The target is a capsid protein from an uncultured phage of the Caudovirales, the tailed bacteriophages; the chain used here may be only one domain of it. Capsid proteins build the shell that encloses the phage genome.

Target sequence: MSCLPNTPTASNITTAAAANGWVAYDDISTSALLQYYGFKAQVLTFAGVAATTNQHLVLRQLEIEETASSSANIKKPKLLVYLYTDAAPTAPATNAVYNASTTNLLCGPIVVDTADYVRVSNTVWTATENVNRYIRTGTTATATNIYVVAVVNEAVTFAASAGIRVKLTLENHTAL

The site lies mostly on strands, with loops at its margins. One part is polar and charged: Arg60, Glu129, Asn132, Arg133 and Arg136 on strands, with Asp113 and Asp116 nearby. Another is more aromatic and hydrophobic, with Val58, His56, Tyr134 and His173. The loop from Thr9 to Thr15 and the chain end, Thr174 to Leu176, border it.

The binder is a 78-residue minibinder, and its starting sequence is the first template.

Starting binder: GLRFEEIENDKYPDQRIFRLDDPRRNTRTDIFVNRGPNGDKYEALIEIERRRRDGDIDYRELQYAVIEADTITISRIR

In silico complex, binder last:
Amino acid sequence: MSCLPNTPTASNITTAAAANGWVAYDDISTSALLQYYGFKAQVLTFAGVAATTNQHLVLRQLEIEETASSSANIKKPKLLVYLYTDAAPTAPATNAVYNASTTNLLCGPIVVDTADYVRVSNTVWTATENVNRYIRTGTTATATNIYVVAVVNEAVTFAASAGIRVKLTLENHTAL
Amino acid sequence: GLRFEEIENDKYPDQRIFRLDDPRRNTRTDIFVNRGPNGDKYEALIEIERRRRDGDIDYRELQYAVIEADTITISRIR
Repeated sequence: MSCLPNTPTASNITTAAAANGWVAYDDISTSALLQYYGFKAQVLTFAGVAATTNQHLVLRQLEIEETASSSANIKKPKLLVYLYTDAAPTAPATNAVYNASTTNLLCGPIVVDTADYVRVSNTVWTATENVNRYIRTGTTATATNIYVVAVVNEAVTFAASAGIRVKLTLENHTAL
Repeated sequence: GLRFEEIENDKYPDQRIFRLDDPRRNTRTDIFVNRGPNGDKYEALIEIERRRRDGDIDYRELQYAVIEADTITISRIR
């Protein structure tokens, strides 16, 4: 490649800070949901995870945590997850089919399957998706945030007090 | 010589993964190709690693590529 004159070394590879935590839905619907339905009319904001606008990022992982009041209430839901730059998209309507906007879409859907969940405890299960995708954020003032929406990818009814949290592992990179 | 293969990715139909092994340099290059959100270009993460005999990585480089109609642009990132 002719992009740079420098001799490649291990010191030419850097990893910016990962996303620093889980972002949770406030609560989620207990309605009987169908495939592609929103389960909460809420956009999750990963604030300031891009160091600057027009940021080179590598999305390494997306993780889902499900919590429930009892083991019988764990559903290990199939999800579709979409990531946006620049501005928050319209949130998925609860209990209705979601049609994802392509405006400001970085990537998606990221597919979470029931088989991806691993038991942390009887009432806490996590799914990890190894995405390994280069993405580039937009140029608006809020392009330092990443916005996330999710919908269910199956028929599911959550019990009361069910929780869903999302974690992103992102690397911030600069061009050489 | 050089070995080139596509790694099976049953889960993400919009991502293809390619692996190039160069035994002469003891390097492995993984290439994660995604279709852009608009569908009019492809974007790739390129990850180059060299391993010592003990298995530890002693060199790593990241690049990204943009593949549009008639052009491929490759850049290093850190």

In the starting complex, binder Lys11 forms salt bridges with target Asp113, Asp116 and Glu129, and binder Glu47 pairs with target Arg60. Binder Leu45, Leu62 and Tyr64 supply nonpolar and aromatic contacts, while the last strand and the tail run along the target's chain end. Every structure and every effect on binding described here is computed, a presumably reasonable estimate from a prediction model and not a measurement.

### Variant 1: Arg76Glu

Arg76 sits on the binder's last strand, where its backbone pairs with that of target Leu176 and its side chain rests on the same residue. The mutation replaces a positive side chain with a negative one. This variant is predicted to bind far worse than the template, which stays unchanged. The model finds no placement it trusts, so new contacts cannot explain the result; the reversed charge beside the target's chain end is one possible cause.

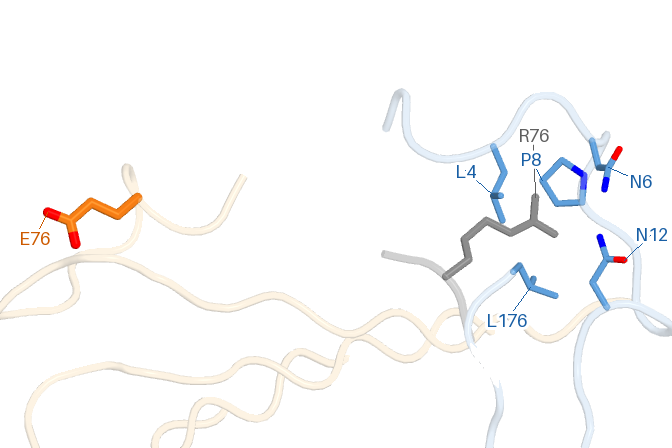
Arg76Glu laid onto the earlier design's pose, with the old side chain in gray, the new one in orange and target residues, including Asn12 and Leu176, in blue. Only one of the repeated predictions is pictured each time, with dashes for its possible hydrogen bonds; the description keeps to bonds found in a majority of the models.

### Variant 2: Ile77Leu

Ile77 lies in the binder's C-terminal tail and packs against target His173 and Thr174. Leucine keeps the size and the hydrophobic character but branches at a different point. The variant is predicted to bind better, and it becomes the template. Leu77 still contacts target His173 and now also lies against His56 in place of Thr174. The altered branching probably lets a similar side chain fit the histidines more closely.

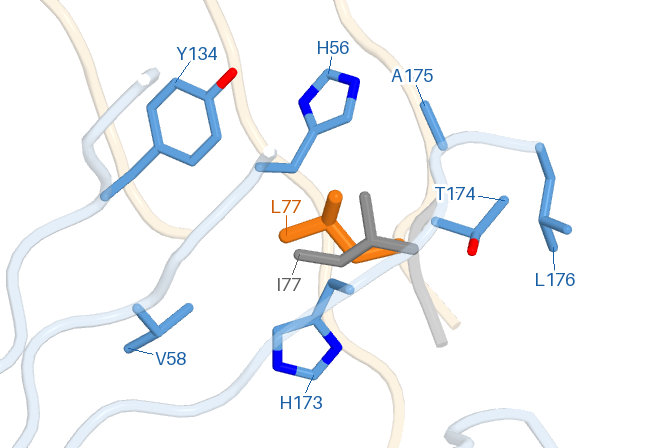
Ile77Leu beside target His56, Tyr134 and His173.

### Variant 3: Asn34Asp + Ser75Glu

Asn34, on the binder's third strand, packs against target Arg133. Ser75, on the last strand, has no steady contact with the target. Both mutations add a negative charge. Together they are predicted to bind far worse, and the template is kept. With no reliable pose, the contacts do not say why, and the pair cannot show which mutation is responsible.

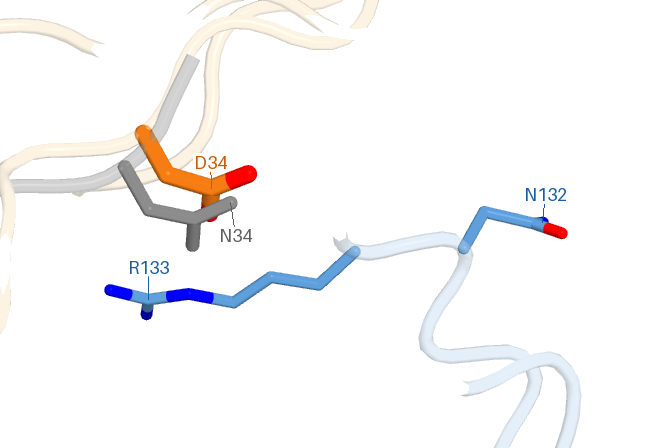
Asn34Asp beside target Asn132 and Arg133.

### Variant 4: Tyr12Asn + Arg76Thr

Binder Tyr12, in a loop, hydrogen-bonds to target Glu129. Arg76 makes the backbone pairing and side-chain contact with target Leu176 described above. Carrying both mutations, the variant is predicted to bind better and replaces the template. Binder Asn12 has no steady contact, so the bond to Glu129 is gone, yet Thr76 keeps both interactions with Leu176. The backbone of binder Leu77 also gains a hydrogen bond to target Asn12. Threonine, being compact and well suited to strands, may help here, but the two mutations are not separated.

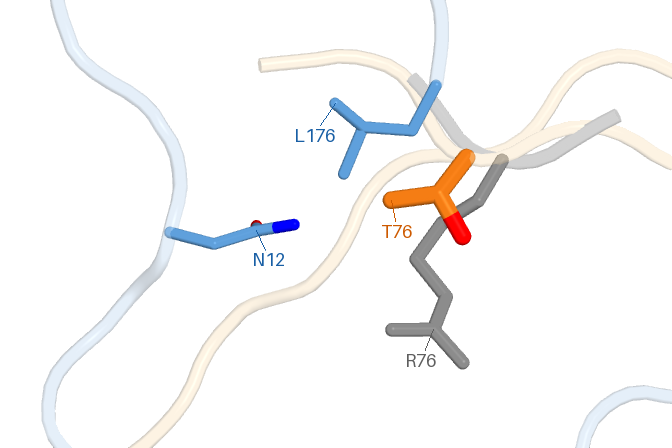
Arg76Thr beside target Asn12 and Leu176.

### Variant 5: Asn34Asp

This mutation now appears alone, again replacing the asparagine that packs on target Arg133. It is predicted to bind far worse, so the template does not change. Asp34 does form a salt bridge with Arg133, and binder Lys11 adds a contact with target Asp116. The pose shifts, however, and binder Leu77 loses both its hydrogen bond to target Asn12 and its packing on Tyr134. The new charge pair apparently does not repay that rearrangement.

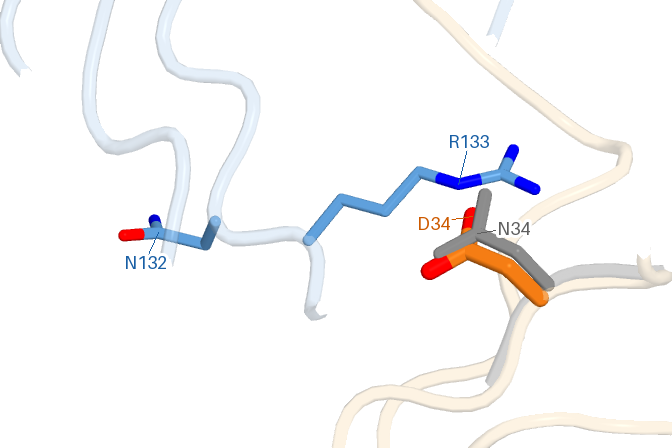
Asn34Asp, without a second mutation, beside target Asn132 and Arg133.

### Variant 6: Glu43Met

Glu43, on the binder's fourth strand, just grazes target Tyr134. Methionine removes its charge and offers a flexible, nonpolar side chain. The variant is predicted to bind about as well as the template, which is retained. Met43 packs more fully on Tyr134; the added nonpolar contact may be offset by the loss of a negative charge in an arginine-rich area.

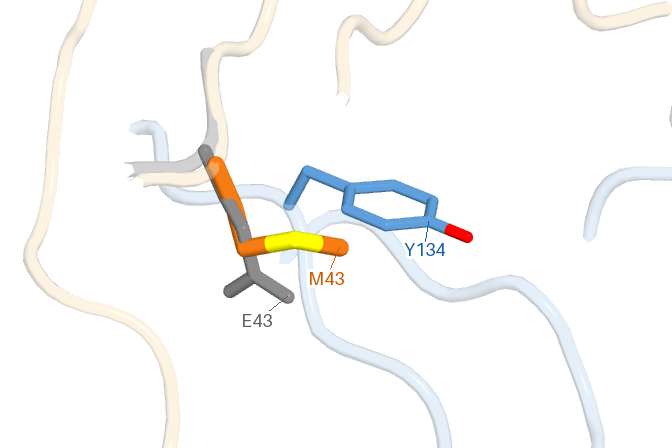
Glu43Met beside target Tyr134.

### Variant 7: Asp58Asn + Tyr64Ala

Both residues are on the binder's fifth strand. Asp58 comes only marginally close to target Thr9, whereas Tyr64 packs on His56 and Tyr134. The double variant is predicted to bind far worse and is not carried forward. Asn58 is only marginally near Pro8. Ala64 touches Tyr134 and Leu176 but no longer His56. As the pose shifts, binder Leu45 leaves Asn132, and Thr76 loses its pairing and packing with Leu176. Loss of the aromatic ring is a plausible cause, though Asp58Asn may contribute.

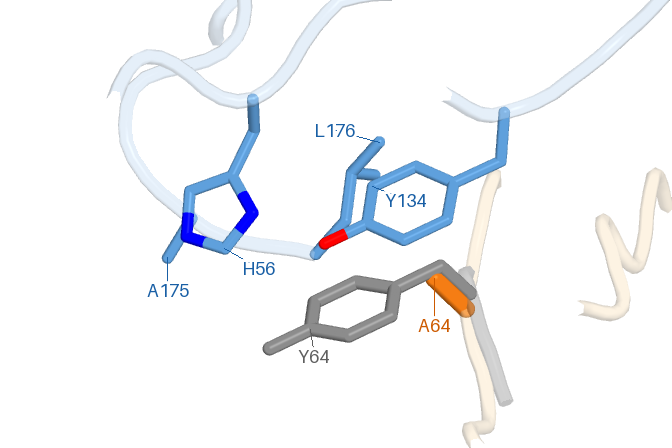
Tyr64Ala beside target His56, Tyr134, Ala175 and Leu176.

### Variant 8: Glu43Lys + Arg50Tyr

Glu43 again starts with its slight contact to target Tyr134, and Arg50, on the same binder strand, has no steady contact. This pair is predicted to bind worse, leaving the template in place. Lys43 packs on Tyr134, and binder Tyr64 gains a contact with Ala175, but the hydrogen bond from binder Leu77 to target Asn12 disappears. A positive charge at position 43 may be unwelcome near target Arg133 and Arg136; Arg50Tyr, which still touches nothing, cannot be ruled out.

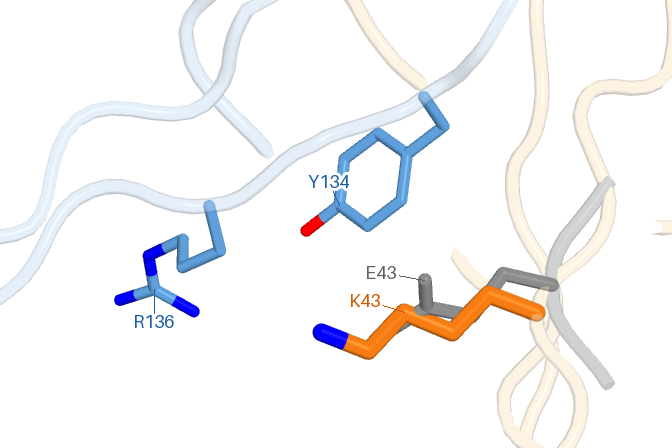
Glu43Lys beside target Tyr134 and Arg136.

### Variant 9: Asp58Glu

Asp58 has only its marginal approach to target Thr9. Glutamate keeps the charge on a longer side chain. No real change in binding is predicted, and the template remains as it is. Glu58 has no steady contact, which fits a position at the edge of the interface where the charge is preserved.

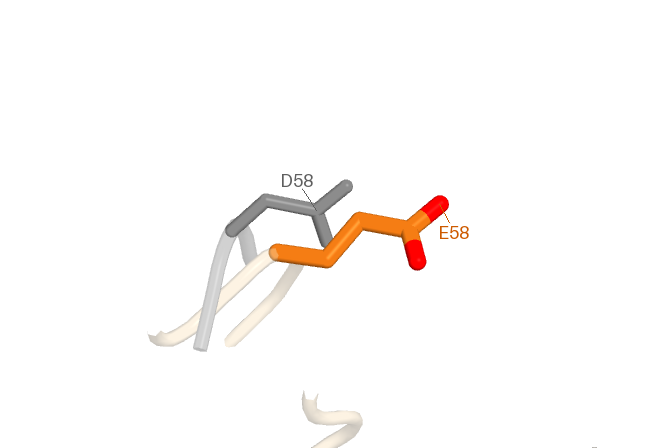
Asp58Glu, with no target residue close enough to be drawn.

### Variant 10: Arg60Gln + Leu77Ala

The backbone of binder Arg60 pairs with target Asn12, while its side chain packs on Ile13 and lies near the like-charged target Arg60. Binder Leu77 hydrogen-bonds through its backbone to Asn12 and packs on His56, Tyr134, His173 and Ala175. With both replaced, the variant is predicted to bind far worse, and the template stands. The pose shifts: Gln60 is left with a faint contact to Thr9, Ala77 with faint ones to Ala175 and Leu176, and binder Arg78 no longer packs on Leu176. Alanine is probably too small to fill leucine's place, but the share due to Arg60Gln is unknown.

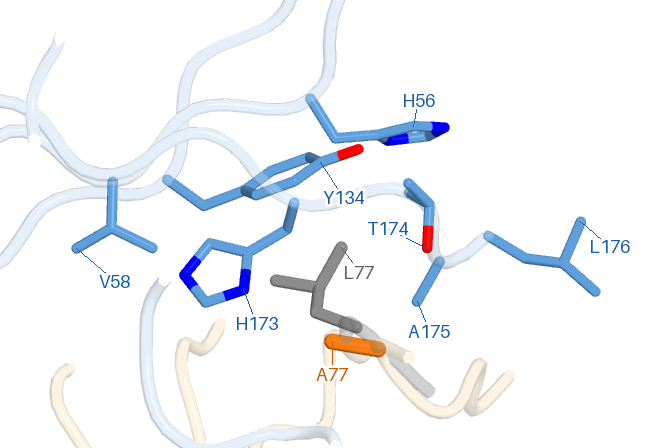
Leu77Ala beside target His56, Tyr134, His173 and Ala175.

### Variant 11: Gln15Leu

Gln15, in a binder loop, uses its side chain to hydrogen-bond to the backbone of target Val131 and Asn132. The leucine variant is predicted to bind worse, so the template is unchanged. Leu15 only skims Val131, and binder Lys11 loses its salt bridge with Asp113. The likely reason is simple: a leucine side chain cannot form hydrogen bonds.

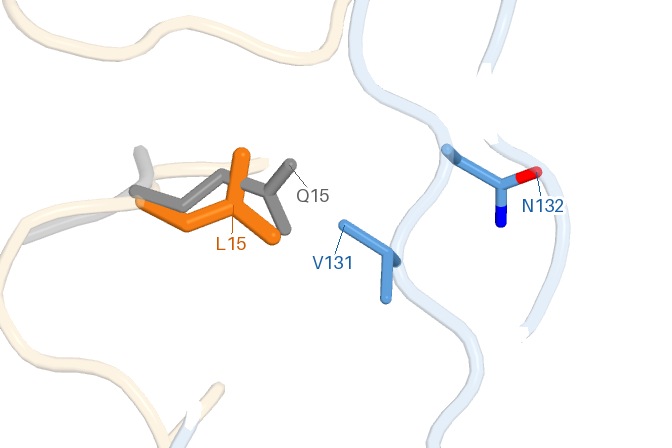
Gln15Leu beside target Val131 and Asn132.

### Variant 12: Phe32Gln

Phe32, on the binder's third strand, packs against target Asn132. Glutamine exchanges its aromatic ring for a polar amide. The variant is predicted to bind far worse and is set aside. There is no dependable pose from which to read contacts, but the loss of a large nonpolar surface may matter.

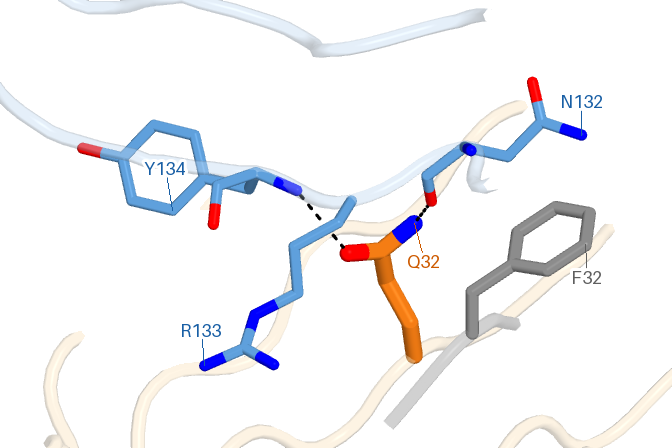
Phe32Gln beside target Asn132, Arg133 and Tyr134.

### Variant 13: Leu45Phe + Arg60Lys

Leu45, on the binder's fourth strand, packs on target Val58 and Asn132. Binder Arg60 has the backbone pairing with Asn12 and the packing on Ile13 already described. Together, the mutations are predicted to bind far worse, and the template is kept. The model again gives no trustworthy pose. Phenylalanine may be too bulky for leucine's place, but Arg60Lys, though it preserves the charge, could also be involved.

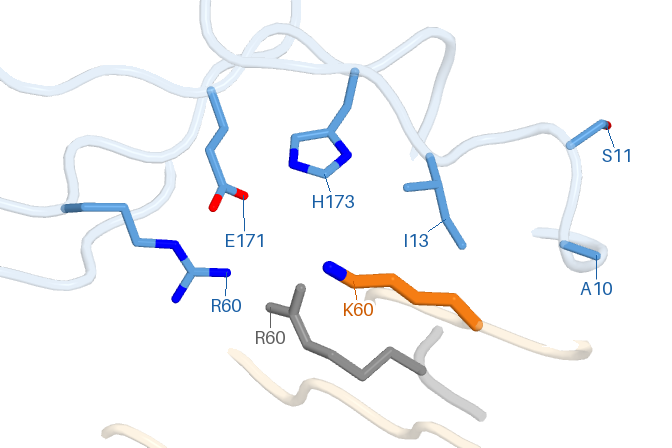
Arg60Lys beside target Ala10, Ile13, Arg60 and Glu171.

### Variant 14: Leu62Arg + Thr76Arg

Binder Leu62 packs on target Ile13 and His173, and Thr76 pairs with and packs on Leu176. The variant, which restores the starting arginine at position 76, is predicted to bind worse and does not displace the template. Arg76 keeps both interactions with Leu176. Arg62 holds on to His173 but loses Ile13 and comes near target Arg60. Binder Pro37 gains a contact with Thr85, while Leu77 loses its hydrogen bond to Asn12. Exchanging a nonpolar side chain for a positive one near another arginine is a likely cost, although both mutations may count.

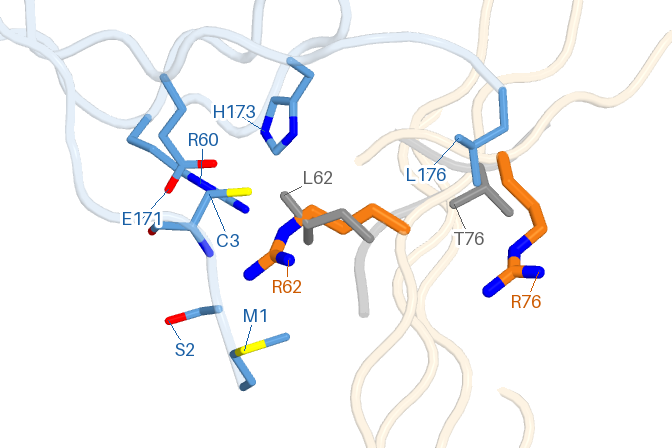
Leu62Arg and Thr76Arg beside target Arg60, Glu171, His173 and Leu176.

### Variant 15: Tyr64Ala

Here the tyrosine that packs on target His56 and Tyr134 is replaced without a companion mutation. The variant is predicted to bind worse, and the template persists. Ala64 still touches Tyr134 but not His56; the pose shifts, and binder Leu77 again loses its hydrogen bond to Asn12. Alanine probably leaves too little surface between the two aromatic target residues. Tyr64Ala is thus harmful by itself in the model, though the drop is smaller than when Asp58Asn accompanies it.

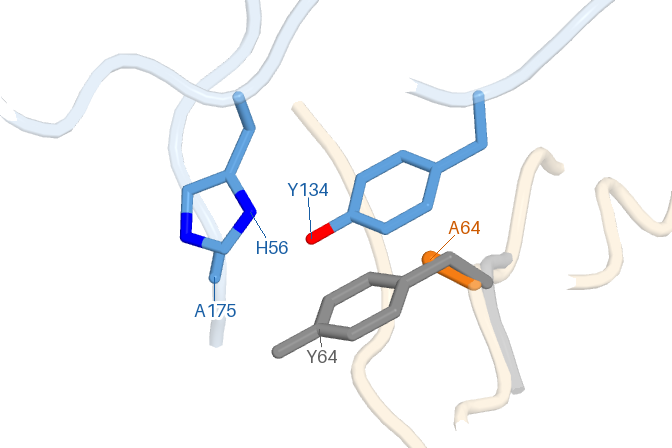
Tyr64Ala, without a second mutation, beside target His56, Tyr134 and Ala175.

### Variant 16: Tyr59Trp

Tyr59, on the binder's fifth strand, makes only slight contact with target Leu4, Pro5 and Ala10. Tryptophan is also aromatic, but larger. The variant is predicted to bind far worse, and the template holds. Trp59 barely meets Thr9, and the pose shifts. Binder Arg60 gains a salt bridge with Glu171 and Leu62 packs on Leu176, but Lys11 loses Asp113, Leu45 loses Asn132, and Thr76 loses its backbone pairing with Leu176. The extra bulk may force this shift.

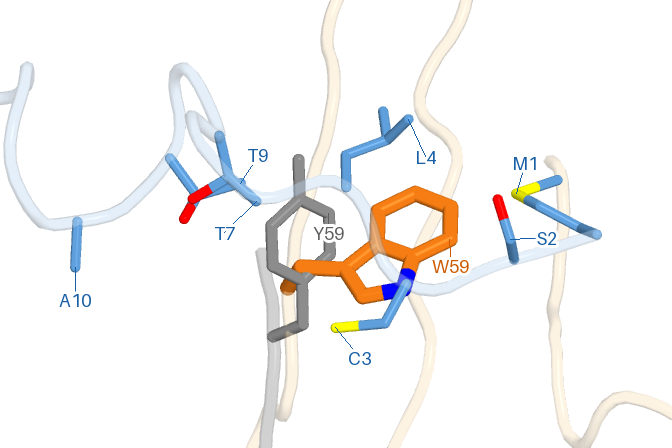
Tyr59Trp beside target Leu4, Thr9 and Ala10.

### Variant 17: Gln63Arg + Ser75Glu

Gln63, on the binder's fifth strand, has no steady contact, and Ser75 only brushes target Leu176. The double variant is predicted to bind better and becomes the template. Arg63 still touches nothing, whereas Glu75 packs on Ala175. Binder Leu62 loses its contact with His173, and Leu77 its hydrogen bond to Asn12. The longer side chain at position 75 may help, but the contacts do not fully account for the gain or divide it between the mutations.

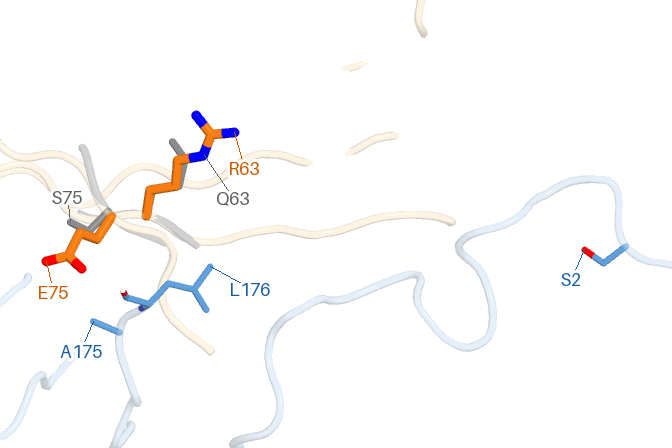
Gln63Arg and Ser75Glu beside target Ser2, Ala175 and Leu176.

### The final design

This last variant is the best design overall. It carries Tyr12Asn, Gln63Arg, Ser75Glu, Arg76Thr and Ile77Leu, and is predicted to bind far better than the starting binder.

Final binder: GLRFEEIENDKNPDQRIFRLDDPRRNTRTDIFVNRGPNGDKYEALIEIERRRRDGDIDYRELRYAVIEADTITIETLR

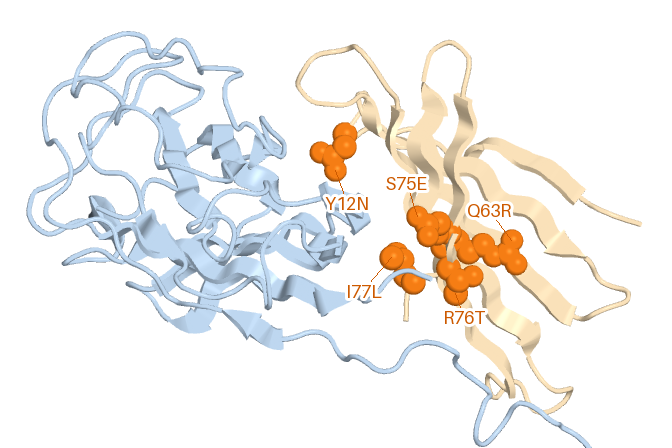
The whole final complex, with the target in pale blue, the binder in pale orange and the side chains that differ from the start as orange spheres.

### What this target wants from a binder

The predictions favor a nonpolar and aromatic core facing target His56, Val58, Tyr134 and His173. At binder position 77, leucine is preferred to isoleucine, and alanine appears in a much weaker pair. Position 64 wants tyrosine, since alanine alone is harmful. Leucines at 45 and 62 look worth keeping, though each was changed only alongside another mutation. Phe32 should stay aromatic rather than become glutamine, and Tyr59 should not grow to tryptophan.

Around the polar part, position 15 needs a side chain that can hydrogen-bond to the target's backbone, as glutamine does. Lys11 meets the acidic group of Asp113, Asp116 and Glu129, and Glu47 meets Arg60; neither was varied, so their value is inferred from contacts. Position 34 favors neutral asparagine: aspartate gains a salt bridge with Arg133 but loses far more overall. Position 43 accepts glutamate or methionine, while lysine is doubtful.

Along the target's chain end, position 76 should keep its backbone pairing with Leu176. Threonine is a good choice there and glutamate a poor one. Glutamate at 75 is acceptable beside Arg63, and its earlier failure came with the harmful Asn34Asp. Position 58 tolerates either acidic residue. Above all, the predictions advise against adding a single attractive contact if it shifts the pose and breaks the others.